Designing a nanobody against the ATP synthase epsilon chain

The target was the ATP synthase epsilon chain from Nocardioides.

Target sequence: MANTMRVALVAADREVWSGEATVVNARTLAGEIGIMANHTPIMSVLAEGQVDVRTVDDGHWVAAIDGGFISVAHNEVSLLCEHAEISHESNYDEAKRLLEEAKARSEAAS

Starting nanobody, numbered sequentially along the chain: QVQLVESGGGMVQPGGSLRLSCAASGFTRPSPIMSWVRRAPGKGPEWVSVINSARNITSYADSVEGRFTISRDNAKNTLYLQMNSLKPEDTALYYCARIETTRNGVTVYWGQGTQVTVSS

Predicted starting complex, target first:
């Protein structure tokens, strides 16, 4: 059995983060979901809000996303978003501010 | 006025192939995430595949991995599902889904579906 899982947080313009994690918490349209290693396969729509990831080496980060999709299989977790921003200080207010700035840049460029 | 229209379904024997299309119209921006969902007789919906806007990330349900390929043409606002090595258990109504983020949150838009029937 694996103790960790491979996680990728991908925004439309870049891969925001990838690495090994022990827990992913996110909010789906059907409610909150927690993913740990060896989770059964699932695919679901993500609501806008906070993503929380506990990394190996007892690390932790949070992200703000504007919605998206989560796919879990084979100890891999893909979080697909249009916009996503991370705070490595585990500060959702910072992540949300960065998210709003990213959305503003995207709207201006369009 | 927004619309998703699926096509390409039909009846096919086991081992056969079909290619589904989903034409999107009336949307003000390109969809960042598109998906195929199927509903088999007497069952709930099953997410089949998902693709992001850059087309560099795809994911599949275990039941179809290796047999189905999702793709998209952003210039034509069209999503595709290539289905190979079809099995009777793939029989379902296949829906196109667009996952859109707006200021009011996340909305999923659905087409009316296209029927795929796999029988010997």

All structures and outcomes described here were computed predictions of the binding interface, not measurements.

In step 1, the binder mutation V50I was expected to weaken the complex. In the starting design, this CDR2 valine rested against target M43, F69 and L80. Isoleucine is only one carbon larger, so space may have been tight, but the variant could not be placed reliably on the target. The starting design remained the baseline.

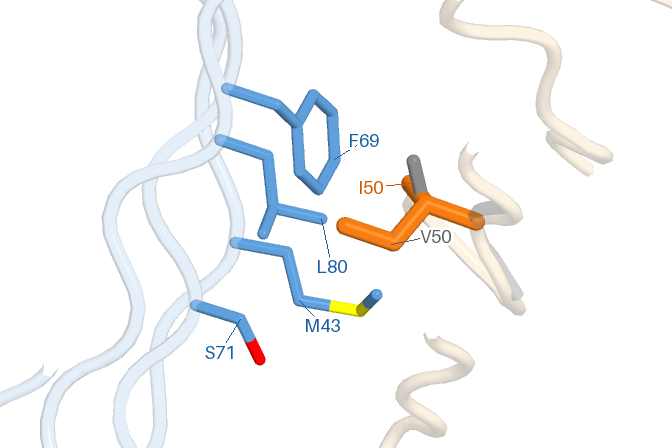
V50I near target M43, F69, S71 and L80, with the old side chain gray, the new one orange and target residues blue. Here and below, any dashes link polar atoms that lie close in one sampled model; the text follows the consensus of the predictions, so the two can differ.

Step 2 tried V50E, and predicted binding dropped sharply. Again no trustworthy pose emerged. Burying a charged glutamate among valine's nonpolar neighbors would plausibly be costly. V50 stayed.

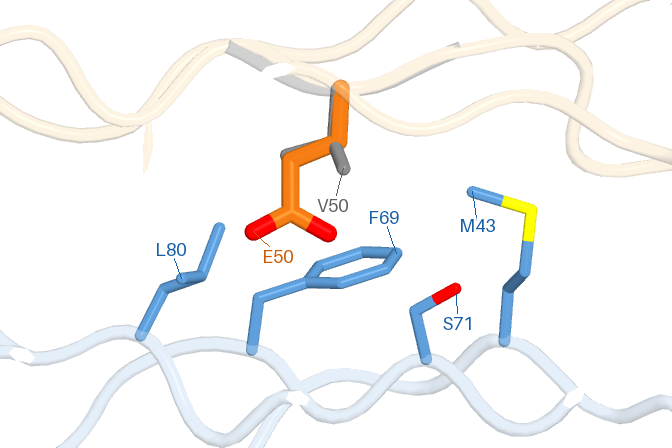
V50E, overlaid on the earlier design's pose, near target M43, F69, S71 and L80.

The bottom line on step 3, I57F, was essentially unchanged predicted binding. This CDR2 side chain kept target L80 and traded target V10 for S78, perhaps an even exchange. The mutation was not adopted.

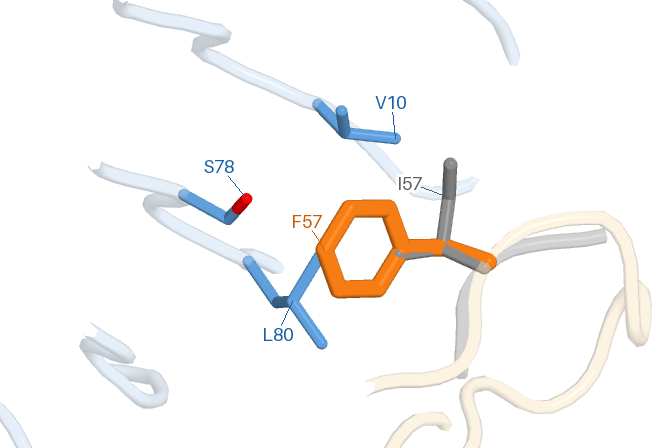
I57F beside target V10, S78 and L80.

For S59I, in step 4, the model expected binding to rise. The CDR2 serine had hydrogen-bonded to target S71, whereas isoleucine lay against both S71 and L80. Covering these strand residues with a nonpolar group apparently outweighed losing that bond and the contact between binder V50 and target M43. This became the baseline.

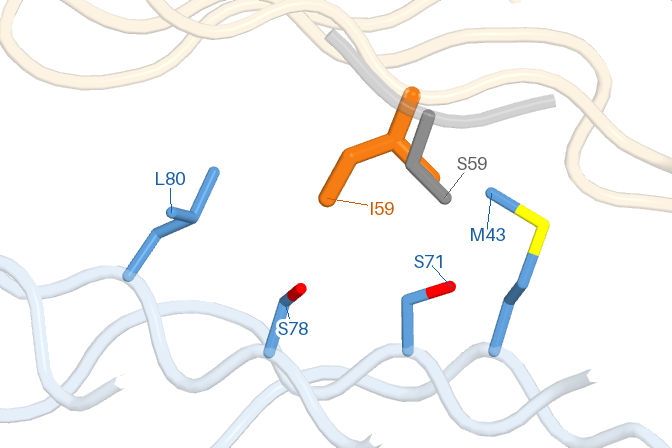
S59I among target M43, S71, S78 and L80.

Step 5 paired V50F with V106I in CDR3, a combination predicted to be strongly unfavorable. The valines had touched target F69 and A47, respectively, and the variant's placement was uncertain. Crowding at position 50 would fit step 1, but V106I could also have contributed. Neither was kept.

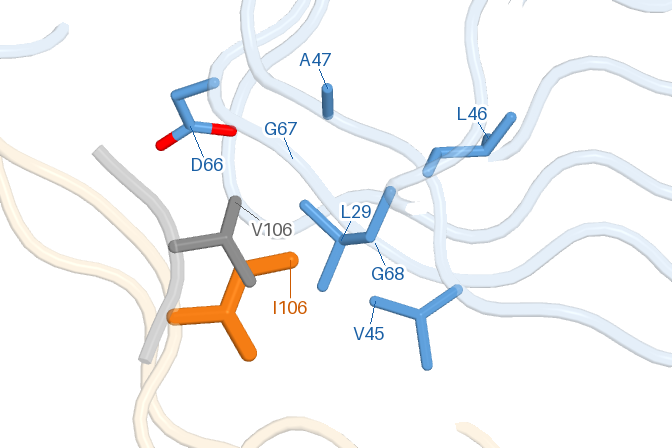
V106I near target V45, A47 and G67.

In step 6, the computed verdict on P32S and T101S was roughly neutral. In CDR1, S32 only grazed target E82, where proline had sat closely. In CDR3, S101 still touched target D66 but lost threonine's hydrogen bonds to D66 and E82. Binder R29 also lost its salt bridge to target E82, while binder S53 gained a hydrogen bond to it, possibly compensating. The baseline stood.

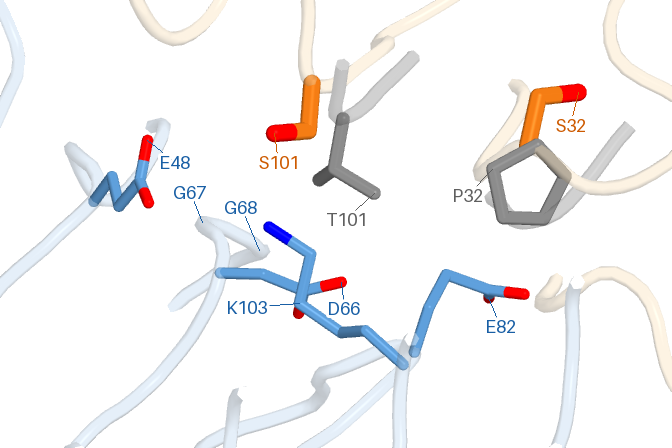
T101S and P32S near target D66, G67 and E82.

Step 7, I99M, was expected to weaken the complex greatly. This CDR3 residue shifted from target V45 and F69 to G68 and F69, and the salt bridge from binder R29 disappeared. Branched isoleucine may fill this nonpolar patch better than long, flexible methionine. I99 was retained.

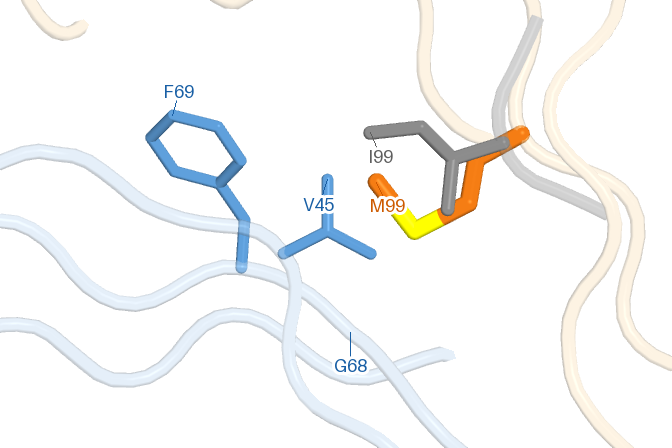
I99M beside target V45, G68 and F69.

Step 8 combined N52G, T58I, I59S and T101S, and predicted binding went down. G52 merely brushed target L80, and position 58 made no lasting contact either way. S59 gave up isoleucine's packing, while S101 bonded to the backbone of target D66 but lost E82. Undoing step 4 probably contributed, though its share was not isolated. The set was discarded.

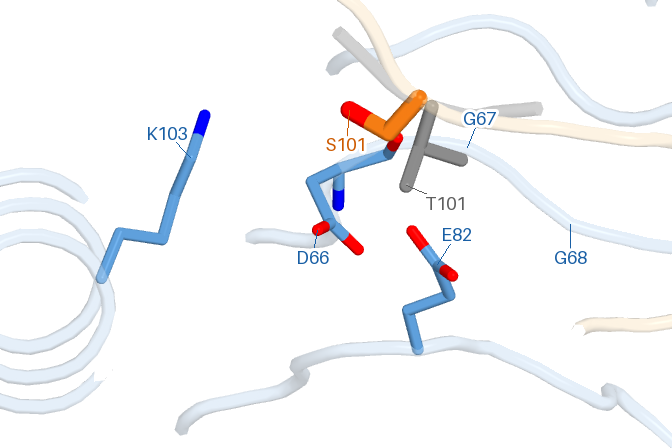
T101S near target D66, G67 and E82.

For step 9, M34T with N52L, the bottom line was improved predicted binding. Position 34 in CDR1 had no stable target contact before or after. Neither had N52 in CDR2, but leucine reached target V10 and L80, and binder A54 and R55 settled against target A12. The extra nonpolar contact seemed the likelier cause, although an indirect effect of T34 remained possible. Both entered the baseline.

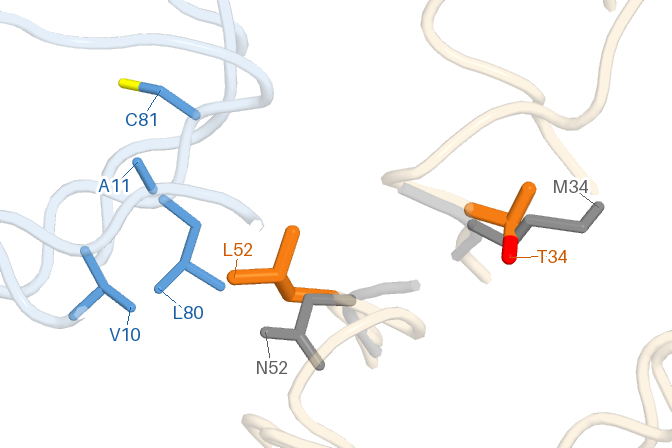
N52L and M34T with target V10, A11, L80 and C81.

For step 10's P32Y, A54K, R55V and I99S, the model expected binding to fall steeply. Y32 added contact with target A12, and K54 kept it. However, V55 lost arginine's packing against target R14 and its hydrogen bond to the D13 backbone, while S99 left target F69 and hardly reached V45. These shorter side chains may explain the drop. The baseline was unchanged.

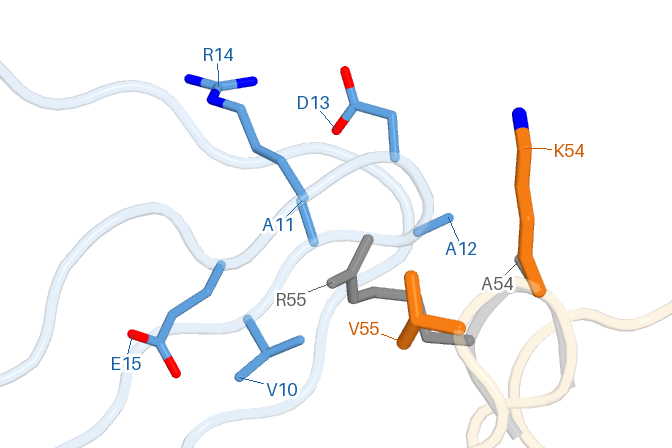
R55V and A54K near target A12, D13 and R14.

Step 11 brought P32S, I57F, E100D and V108I, together predicted to be favorable. F57 now spanned target V10, S78 and L80. S32 stayed against target E82, I108 in CDR3 stayed against target V45, and position 100 still had no regular partner. Binder L52 gained target A12, and binder T101 regained its hydrogen bond to target D66. No single mutation could take the credit, and I57F alone had been neutral earlier. All four joined the baseline.

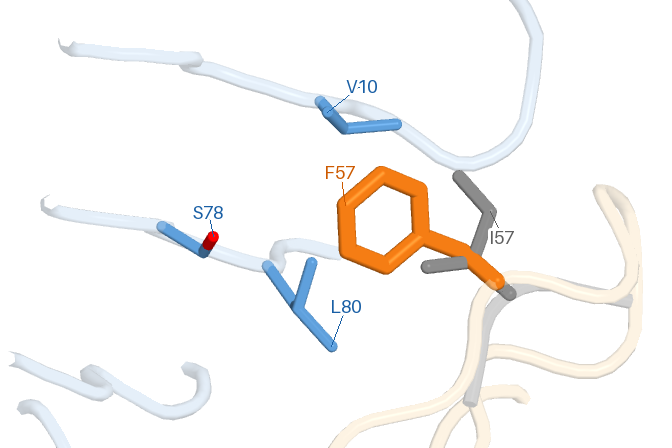
I57F with target V10, S78 and L80.

In step 12, L52Y and G105L were computed to be strongly destabilizing for binding. Tyrosine hydrogen-bonded to the backbone of target A12 and C81, but binder S32, I33 and F57 lost touch with target E82, C81 and V10, respectively. Position 105 in CDR3 only skimmed target E48 either way. The large ring may have displaced its neighbors. Both mutations were dropped.

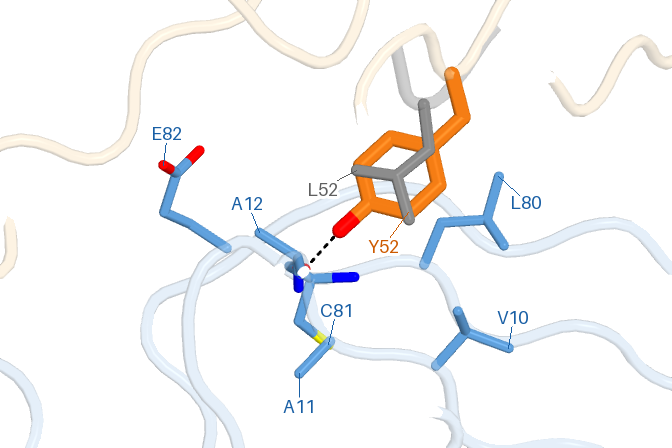
L52Y among target V10, A11, A12, L80 and C81.

Step 13, with L52N, R55G, F57M and I108V, was expected to weaken the complex. N52 let go of target V10 and A12, G55 left the target's A12 to R14 stretch, and M57 held only target L80. V108 still met target V45. The thinning of CDR2 contacts was the probable cost, and the baseline held.

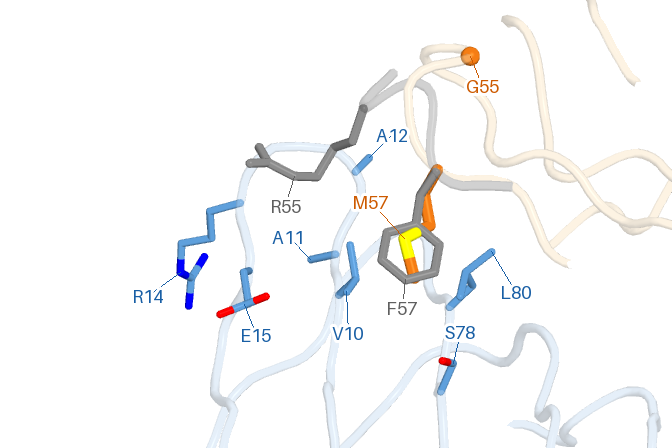
F57M and R55G near target V10, A12, R14, S78 and L80.

Step 14 made L52F alone, and predicted binding declined. Phenylalanine touched more of the target, adding A11, L80 and C81, yet binder R29 and S32 lost target E82, and binder I33 lost target L80. As with tyrosine, a ring here seemed to gain contacts at CDR1's expense. Leucine stayed.

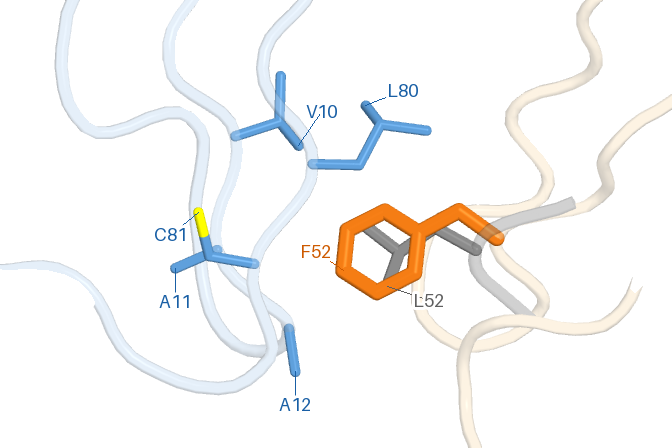
L52F among target V10, A11, A12, L80 and C81.

Step 15 introduced R29P, I33L, R55K and T101S, and the upshot was poorer predicted binding. In CDR1, proline removed the salt bridge to target E82, and L33 lost target C81. K55 still lay along target A12 and R14 but lacked the bond to the D13 backbone, and S101 no longer bonded to target E82. The lost polar links may have added up. None was carried forward.

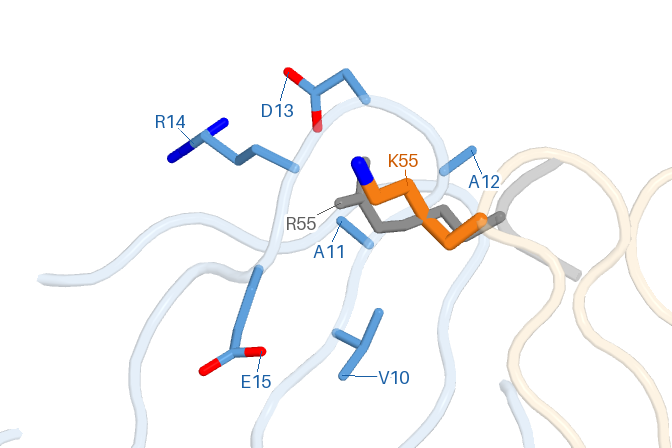
R55K near target V10, A12, D13 and R14.

For S53A, R55G, F57M and I59S in step 16, the model expected a large fall in binding. Position 53 remained without a consistent contact, and M57 kept phenylalanine's partners. G55 abandoned target A12, D13 and R14, while S59 exchanged packing against target S71 and L80 for a hydrogen bond to S71. Positions 55 and 59 were thus the likeliest causes. The baseline was kept.

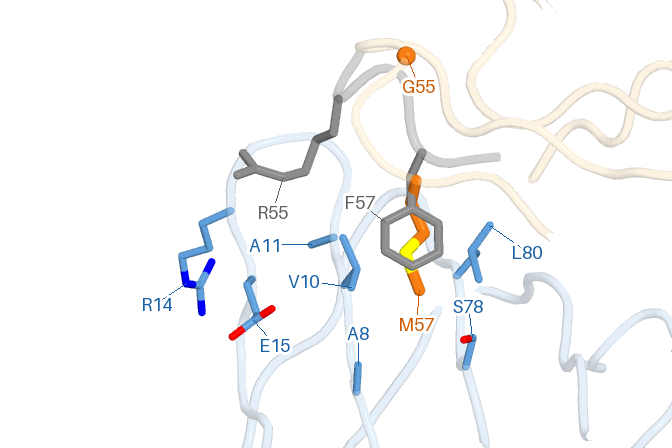
F57M and R55G with target V10, R14, S78 and L80.

Step 17 combined S32Y, F57H, T101I and R103K, predicted to be highly unfavorable. Y32 added target A12, but H57 retained only target L80. I101 sat against target D66 and E82 without a hydroxyl to bond to them, and K103 in CDR3 lost arginine's salt bridge to target E107. Any of these losses could have mattered, and the mutations were set aside.

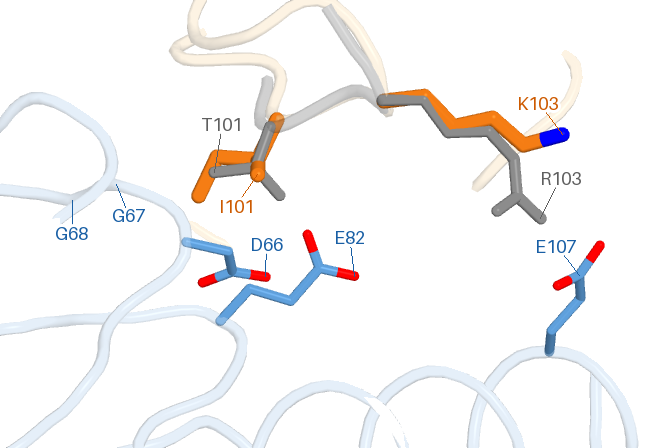
T101I and R103K near target D66, G67, E82 and E107.

The best design was the baseline from step 11, carrying P32S, M34T, N52L, I57F, S59I, E100D and V108I. It was predicted to bind far better than the start, with a confidently modelled interface.

Final sequence: QVQLVESGGGMVQPGGSLRLSCAASGFTRPSSITSWVRRAPGKGPEWVSVILSARNFTIYADSVEGRFTISRDNAKNTLYLQMNSLKPEDTALYYCARIDTTRNGVTIYWGQGTQVTVSS

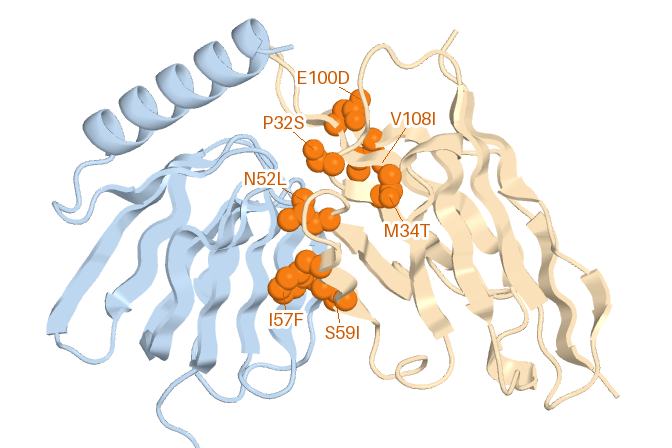
The final complex, with the target pale blue, the binder pale orange and side chains that differ from the start as orange spheres.

Overall, the predictions favored a binder that covers the target's strands with well-fitted nonpolar side chains. Binder W47, V50, I99 and I108 covered the target's M43, V45 and F69 patch, while binder I33, L52, F57 and I59 gathered around target V10 and L80. Single mutations supported valine at 50, isoleucine at 59 and 99, and leucine over phenylalanine at 52. Position 57 accepted isoleucine or phenylalanine.

Around that core, the favored design kept polar links from binder R29 to target E82, binder T101 to target D66 and E82, binder R55 to the target D13 backbone, and binder R103 to target E107. Their support came from combined mutations and was less certain, especially as T101S was once tolerated. The predictions argued against extra bulk or charge at 50, aromatic rings at 52, methionine at 99, and small side chains at 55, 59 or 99.